Q: What chemical problem does this site on ThiS, a sulfur carrier protein from Bacillales, pose for an antibody Fv?

A: It combines hydrophobic strands, scattered acidic residues and a glycine tail that offers little but backbone. A binder has to cover the nonpolar surface while satisfying the polar groups around it.

Q: Here is the target: MNLLINGETYHLDVTTLKEVVTYFGLQEGLVVTEIDGKIIDRSKWLNTKVEDGMTIELVHFVGGG

And here is the starting Fv: VH: QVQLVQSGAEVKKPGSSVKVSCKASGGSISYHAISWVRQAPGQGLEWMGWIIPILGVTNYAQKFQGRVIITADESSNTAYMELNSLKSEDTAVYYCAKIKNAYRVGEESTATRAMDIWGQGTMVTVSS VL: DIVLTQTPLSLPVSLGDQASISCRSSQSLLDSDGNTYFHWYLQKPGQSPKLLIYKVSNRASGVPDRFSGSGSGTDFTLKISRVEAEDLGVYFCSQAVTGRPITFGAGTKLELK

Predicted complex (target, then binder):
Amino acid sequence: MNLLINGETYHLDVTTLKEVVTYFGLQEGLVVTEIDGKIIDRSKWLNTKVEDGMTIELVHFVGGG
Amino acid sequence: QVQLVQSGAEVKKPGSSVKVSCKASGGSISYHAISWVRQAPGQGLEWMGWIIPILGVTNYAQKFQGRVIITADESSNTAYMELNSLKSEDTAVYYCAKIKNAYRVGEESTATRAMDIWGQGTMVTVSS
Amino acid sequence: DIVLTQTPLSLPVSLGDQASISCRSSQSLLDSDGNTYFHWYLQKPGQSPKLLIYKVSNRASGVPDRFSGSGSGTDFTLKISRVEAEDLGVYFCSQAVTGRPITFGAGTKLELK
């Protein structure tokens, strides 16, 4: 399916938002996800279905201090 | 363009608590860390801890663990630092500062971990 | 905790002088991601600190090019090629290494002779 992730088009074989985060190899406790401008809490990622043409924003925080 | 404005000076008695606010304008605090740093009169800078408001994640310096509580209210774009069981050695100027520690996945990291915007400071005087 | 040792603690200058401030870390500041999270701040009299240099050598927005930072590992230097009156104040080095408390040097006061 086609997903717009951080302004770039990705062709991914995924079903859930958790699978999108896993595709990028991110540390989940330091990631914020938005679908179509709405933040999706980490506890909901496994049960959040992604659909063709969705706009997804992924922000990763670097730990320090 | 972002500005951090802190609450006014406070005079406190030993054993009491203080809660300092840090309100941002010109940008959201959600996608940053907000750090708290204090400076005793004539002394250097001492880091107390930070919060990442959108995640609710905090990190405290061990010296302040158990006495400091750092919180944020995203709806008012405000961070808070509460220091309990005040002692005379807690007399200082307390600063909030914004840390750039986030980046968009798939892009080169622009995170610096530097305190790039500081509040004006809040004087807290602890005396009997 | 990572200790940062600044030298000198006081640096008297005349306007137009070159100035150099050293900061030495008790351990390497090279982080696991290959970055060095080492910064310089300037606190002018009566003001909050302001970011001057981030990640060793990058000038913050609005910082004149007479300021330069350098170093690696444990040894870092801030240089001012021609000191101006607006440069007077206290300079602090700082580190933000992964998994460690943020720490500051004791400060270097740049002041007129």
């Amino acid at each position: 399916m086609n997903l717009l992730i951080n302004g770039e088009t990705y062709h991914l074989d995924v079903t859930t938002l958790k699978e999108v985060v896993t595709y990028f190899g991110l540390q989940e406790g330091l990631v914020v996800t938005e679908i179509d401008g709405k933040i999706i809490d980490r506890s909901k990622w496994l049960n959040t279905k992604v659909e063709d043409g969705m706009t997804i924003e992924l922000v990763h925080f670097v730990g320090g201090g | 363009q972002v500005q951090l404005v802190q609450s006014g000076a406070e005079v406190k008695k030993p054993g009491s608590s203080v809660k300092v606010s840090c309100k941002a304008s010109g940008g959201s605090i959600s996608y940053h860390a907000i750090s708290w740093v204090r400076q005793a009169p004539g002394q250097g800078l001492e880091w107390m801890g930070w919060i990442i408001p959108i995640l609710g994640v905090t990190n405290y310096a061990q010296k302040f663990q158990g006495r400091v509580i750092i919180t944020a209210d995203e709806s008012s774009n405000t961070a808070y630092m509460e220091l309990n069981s005040l002692k005379s050695e807690d007399t200082a100027v307390y600063y909030c500062a914004k840390i750039k520690n986030a980046y968009r996945v798939g892009e080169e990291s622009t995170a610096t971990r530097a305190m790039d915007i500081w509040g004006q400071g809040t004087m807290v005087t602890v005396s009997s | 905790d990572i200790v940062l040792t600044q030298t000198p603690l006081s640096l008297p200058v005349s306007l137009g002088d070159q100035a150099s401030i050293s900061c030495r870390s008790s351990q390497s500041l090279l982080d696991s991601d290959g970055n060095t999270y080492f910064h310089w701040y300037l606190q002018k009299p009566g003001q909050s600190p302001k970011l001057l240099i981030y990640k060793v050598s990058n000038r913050a927005s609005g910082v004149p090019d007479r300021f330069s930072g350098s170093g690696s590992g444990t040894d870092f230097t801030l240089k001012i090629s021609r000191v101006e009156a607006e440069d007077l104040g206290v300079y602090f080095c700082s580190q933000a290494v992964t998994g460690r408390p943020i720490t500051f040097g004791a400060g270097t006061k740049l002041e007129l002779k």

How should I read the residues and outcomes?

A: Numbering is sequential along each chain. Binder residues are marked HC or LC, for heavy or light chain, and unmarked residues are the target's. All structures and binding effects here are computed predictions, not measurements.

Q: What happens with HC A102L and HC V105A, in CDR-H3? The alanine touches F61, and the valine rests against F24, L26 and L58.

A: This variant scores below the start. HC L102 adds V59, which HC Y31 loses, and HC A105 keeps its backbone hydrogen bonds but no longer reaches F24 or the L58 side chain. Either crowding or poorer hydrophobic filling could be responsible.

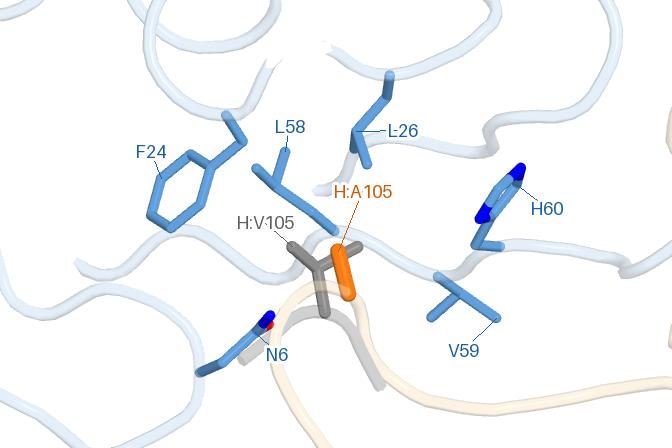
HC V105A near F24, L26 and L58, with the old side chain in gray, the new one in orange and target residues in blue. Each close-up shows one of several predicted models, with close polar atoms joined by dashes; the text follows the consensus of the predictions, so the two can differ.

Q: What about HC R113K in CDR-H3 with LC I102L in CDR-L3? The old residues contact G64 and G65, respectively.

A: The predicted effect is neutral, so the start remains the current lead. HC K113 meets V62 and hydrogen-bonds to the G63 backbone, while LC L102 only grazes G65. These conservative mutations seem to trade one set of tail contacts for another.

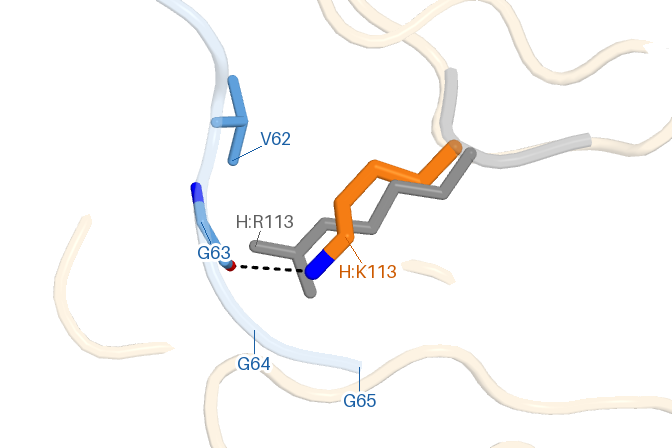
HC R113K beside V62, G63 and G64.

Q: In CDR-H2, HC I52 touches F61, and HC L55 touches L30, V32 and F61. How do HC I52L and HC L55I fare together?

A: They score below the current lead. The complex cannot be modelled reliably, so the new contacts are unknown. Both mutations preserve hydrophobicity but move a branch point, which hints that shape matters here.

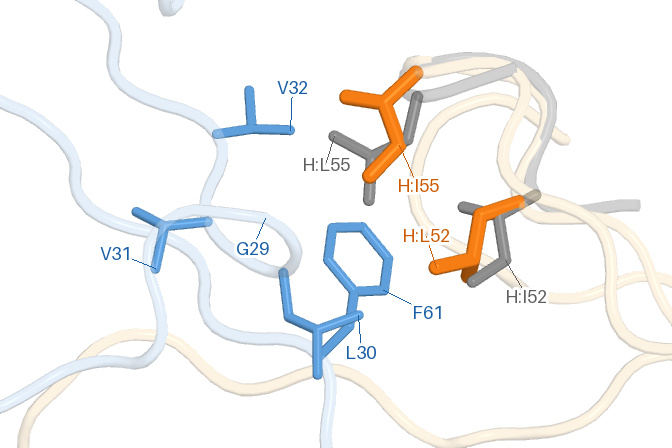
HC I52L and HC L55I near L30, V32 and F61.

Q: And HC L55Q alone, replacing that same leucine against L30, V32 and F61?

A: The predicted effect is negative. Glutamine only brushes G29 and F61, and hydrogen bonds to H60 and G64 disappear elsewhere. A polar amide is probably a poor cover for this nonpolar patch.

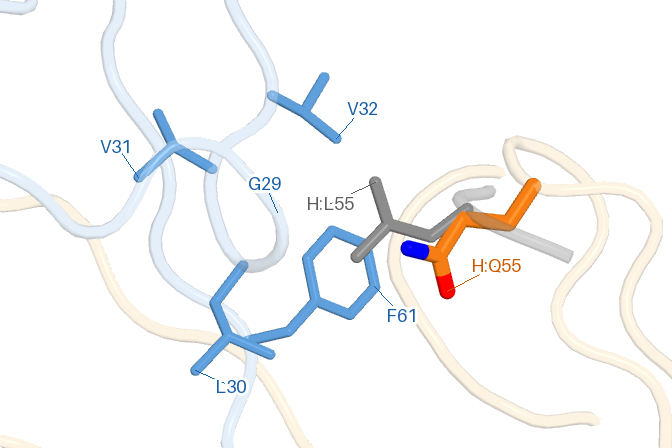
HC L55Q near G29, L30, V32 and F61.

Q: Suppose HC R113I is paired with LC R100Q in CDR-L3. The first arginine lies against G64, and the second shares a backbone hydrogen bond with G65.

A: The pair scores above the start and becomes the current lead. HC I113 settles against V62, LC Q100 is barely in contact with G64, and LC G99 gains a backbone bond to G64 as other tail bonds are lost. Isoleucine plausibly suits V62, and an uncharged tail may not need two arginines, but the credit cannot be divided.

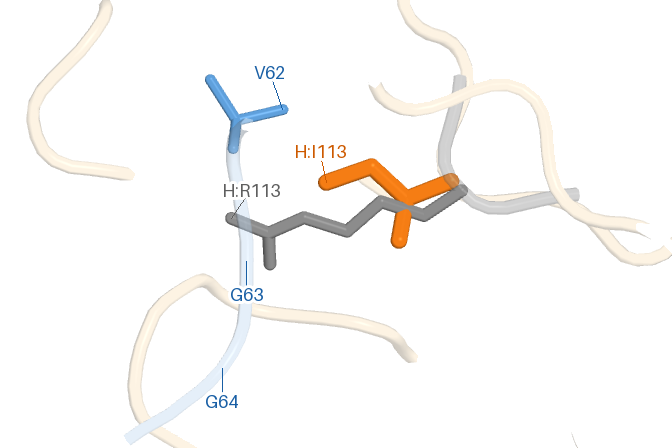
HC R113I beside V62, G63 and G64.

Q: HC Y103, in CDR-H3, bonds to H60 through backbone and side chain and leans on H60 and V62. LC V97, in CDR-L3, has no consistent contact. What do HC Y103H and LC V97L do?

A: Their predicted effect is positive, and both join the current lead. Histidine keeps the H60 contacts but lets go of V62, while leucine skims G64 and G65. HC I113 also gains G63, and LC Q100 bonds to the G65 backbone. The tail may be seated better, though this variant cannot say through which mutation.

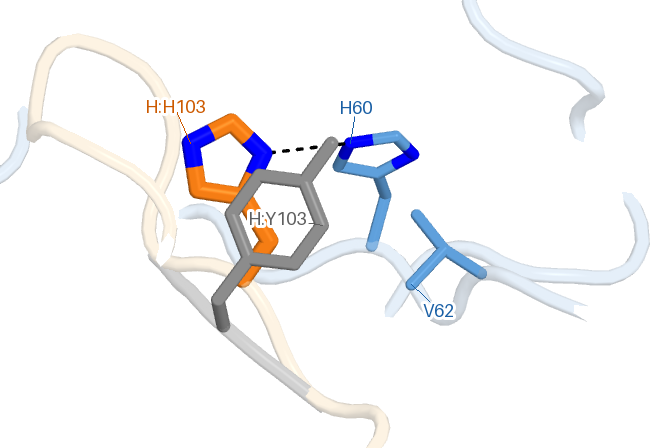
HC Y103H next to H60 and V62.

Q: How about HC Y31F in CDR-H1 with HC W50F in CDR-H2? The tyrosine contacts V32 and V59 and hydrogen-bonds to E34, and the tryptophan covers G63 and G64.

A: Together they score below the current lead. HC F31 adds F61 but has no hydroxyl for E34, and the smaller HC F50 reaches only G64. The missing bond, the narrower platform for the tail, or both may explain it.

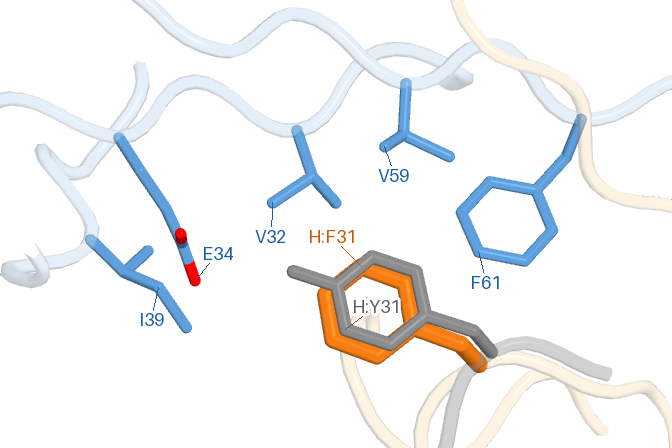
HC Y31F among V32, E34, V59 and F61.

Q: LC A96, in CDR-L3, lightly touches G63 and G64. What is the effect of LC A96D?

A: It is predicted to be negative. Aspartate finds no lasting target contact, and HC W50 and HC I113 both lose G63. An unpaired charge may disturb the surface that holds the tail.

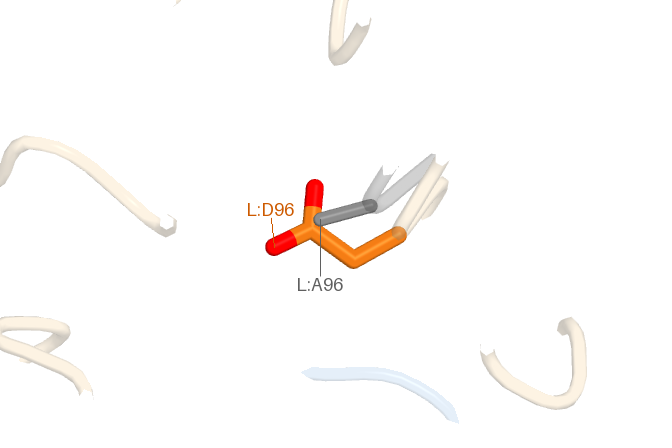
LC A96D, with no target residue close enough to be shown.

Q: Take HC N101Y and HC E107Y, both in CDR-H3. The asparagine pairs its backbone with that of V62, and the glutamate just reaches N6.

A: This variant scores far below the current lead. HC Y101 contacts F61 through G64 but loses the backbone pairing with V62, and HC W50 shifts from G63 and G64 to G65. HC Y107 lies against N6 and bonds to its backbone. Despite the added contacts, the bulky ring of HC Y101 may displace the tail, although neither mutation is isolated.

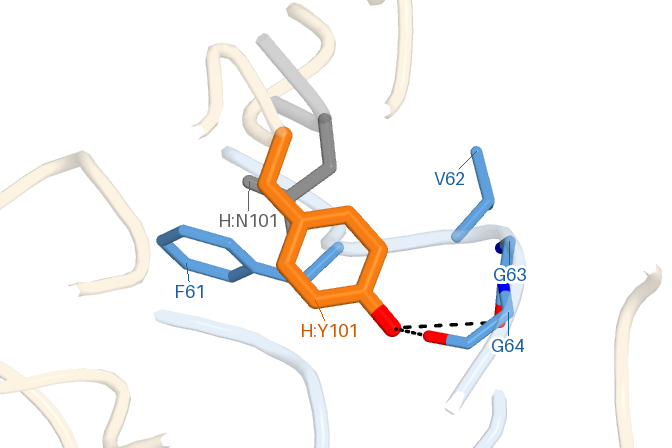
HC N101Y alongside F61, V62, G63 and G64.

Q: What comes of HC A111Q in CDR-H3 with LC L97Y? The alanine is marginally in touch with V62, as the leucine is with G64 and G65.

A: The variant scores level with the current lead, which is retained. Glutamine makes fuller contact with V62, and tyrosine only grazes G64. Both positions seem peripheral enough to accept larger side chains.

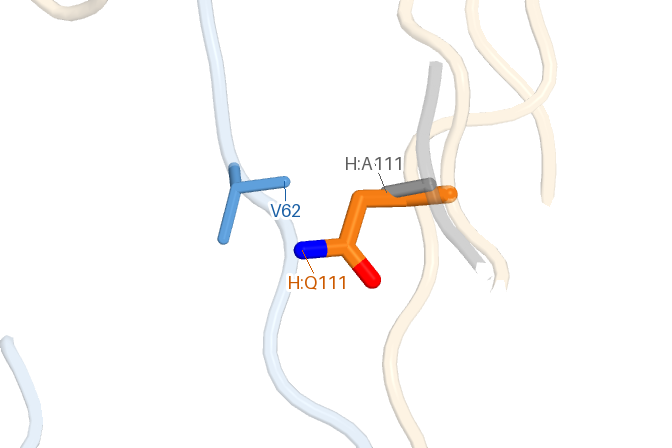
HC A111Q beside V62.

Q: And HC N101L by itself, where asparagine makes that backbone bond to V62?

A: Here the predicted effect is negative. Leucine keeps the bond and adds F61, but HC N59 and LC Q100 lose G65, and HC I113 loses G63. As with tyrosine, the tail contacts rearrange, suggesting that a small polar residue fits this position better.

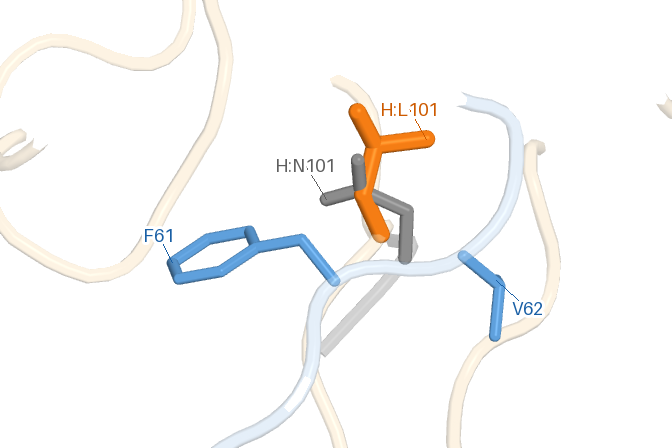
HC N101L next to F61 and V62.

Q: HC N59, in CDR-H2, rests against G65. Does HC N59R make a difference?

A: The predicted effect is negligible, and the current lead stands. Arginine still meets G65, as HC W47 and HC W50 now do, while HC W50 exchanges its packing against G63 and G64 for a hydrogen bond to G64. The gains and losses apparently cancel.

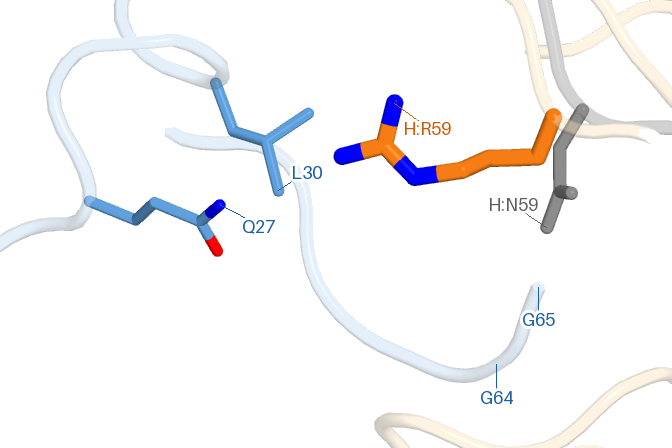
HC N59R near L30, G64 and G65.

Q: What about HC E107K, reversing the charge on the glutamate that just reaches N6?

A: It scores above the current lead and takes its place. Lysine lies along N6, hydrogen-bonds to its backbone and forms a salt bridge with E8. Elsewhere, LC A96 gains a backbone bond to G64, and HC H103 loses its packing against H60. The likely reason for the gain is that attraction replaces repulsion near E8.

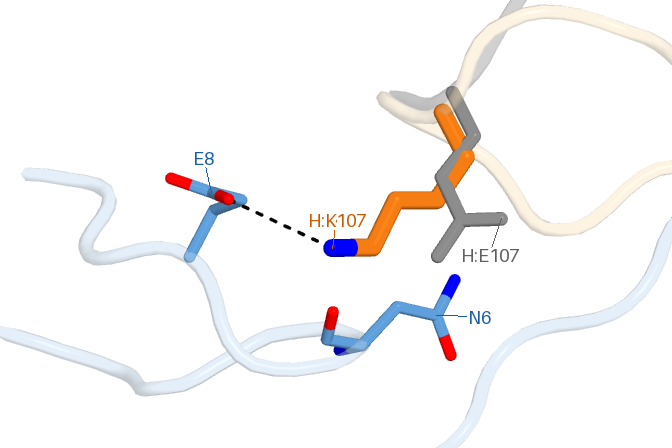
HC E107K beside N6 and E8.

Q: HC H103 now holds H60 only through the backbone. What does the reversion HC H103Y do?

A: Its predicted effect is negative. Tyrosine recovers a second hydrogen bond to H60 and packing against H60 and V62, so the contacts do not explain the result. It does suggest that histidine contributed to the earlier gain alongside LC V97L.

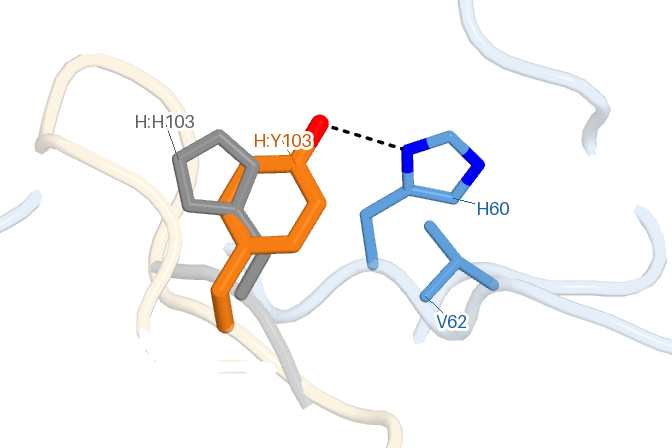
HC H103Y next to H60 and V62.

Q: And HC H103Y with HC I113R? The histidine has its backbone bond to H60, and the isoleucine touches V62 and G63.

A: The double reversion scores below the current lead. Tyrosine again adds contacts with H60 and V62, and arginine touches the same residues as isoleucine. Since tyrosine is unfavorable alone, this shows no clear separate cost for arginine.

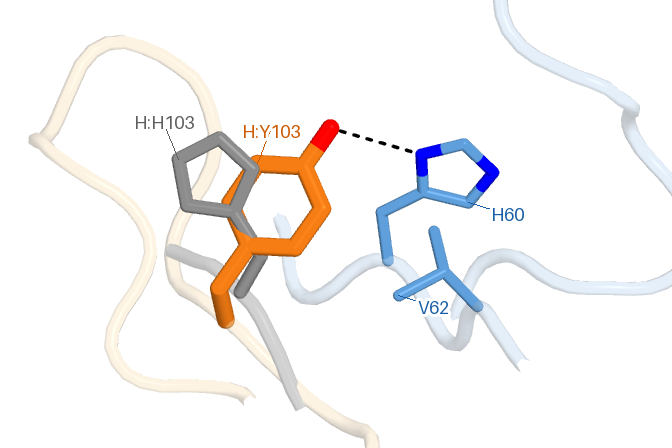
HC H103Y with H60 and V62, in the variant that also carries HC I113R.

Q: How does LC A96D fare now that the alanine has a backbone bond to G64?

A: The predicted effect is again negative. Aspartate preserves the bond, and HC W47 and HC W50 even gain tail contacts. Those changes do not account for the drop, but the cost of confining an unpaired charge would fit both results.

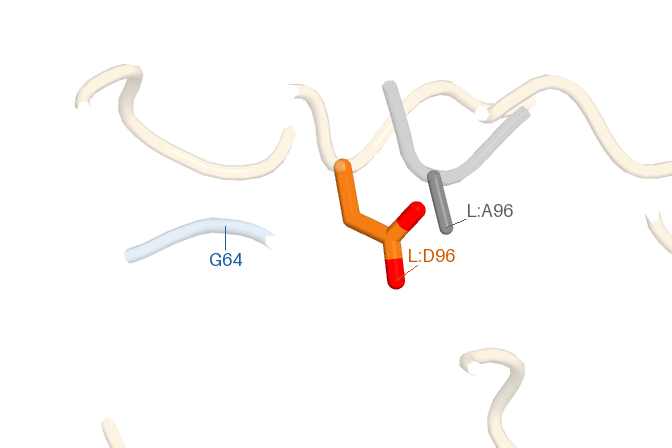
LC A96D beside G64.

Q: What if HC H103Y and LC A96D are combined, where the old residues bond to the backbones of H60 and G64?

A: That variant scores far below the current lead. Both bonds survive and tyrosine makes its usual extra contacts, but HC Y31 loses F61 and HC I113 loses G63. The two individual penalties appear to accumulate.

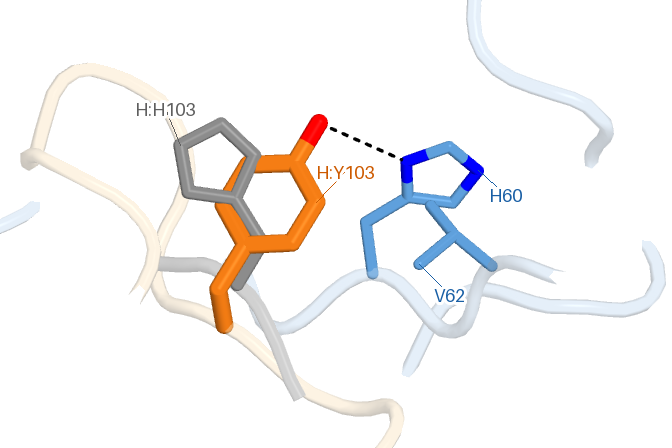
HC H103Y with H60 and V62, in the variant that also carries LC A96D.

Q: Which design is best overall?

A: The one carrying HC Y103H, HC E107K, HC R113I, LC V97L and LC R100Q. It scores far above the start, and its interface is predicted with confidence.

Its sequence is: VH: QVQLVQSGAEVKKPGSSVKVSCKASGGSISYHAISWVRQAPGQGLEWMGWIIPILGVTNYAQKFQGRVIITADESSNTAYMELNSLKSEDTAVYYCAKIKNAHRVGKESTATIAMDIWGQGTMVTVSS VL: DIVLTQTPLSLPVSLGDQASISCRSSQSLLDSDGNTYFHWYLQKPGQSPKLLIYKVSNRASGVPDRFSGSGSGTDFTLKISRVEAEDLGVYFCSQALTGQPITFGAGTKLELK

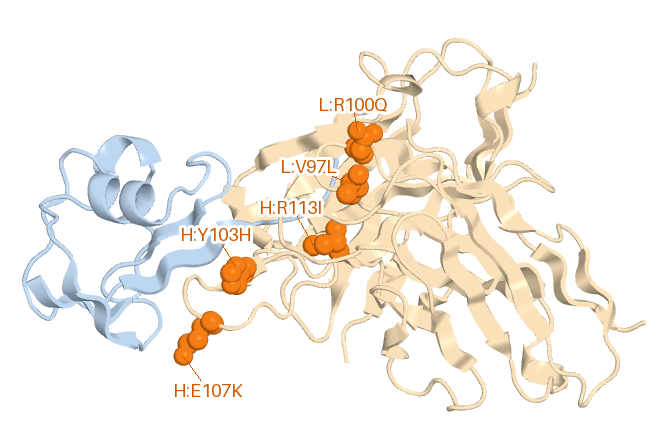
The final complex, with the target in pale blue, the binder in pale orange and the side chains changed from the start as orange spheres.

Q: So what does this target want from a binder?

A: The predictions favor hydrophobic cover for the patch around L30, V32 and F61, supplied by HC I52, HC I54 and especially HC L55, with HC Y31 adding a hydroxyl for E34. CDR-H3 anchors itself through backbone bonds from HC N101, HC H103 and HC V105 to V62, H60 and L58, and the valine also covers F24. Positive side chains suit the acidic edge, where HC R104 meets E57 and HC K107 meets E8, though only the lysine is tested directly. The glycine tail is held by HC W50, HC I113 and the backbone of LC A96 and LC Q100.

The predictions disfavor glutamine at HC 55, leucine and probably tyrosine at HC 101, tyrosine in place of histidine at HC 103, glutamate at HC 107 and aspartate at LC 96. At this site, well-matched shape and charge appear to matter more than simply adding contacts.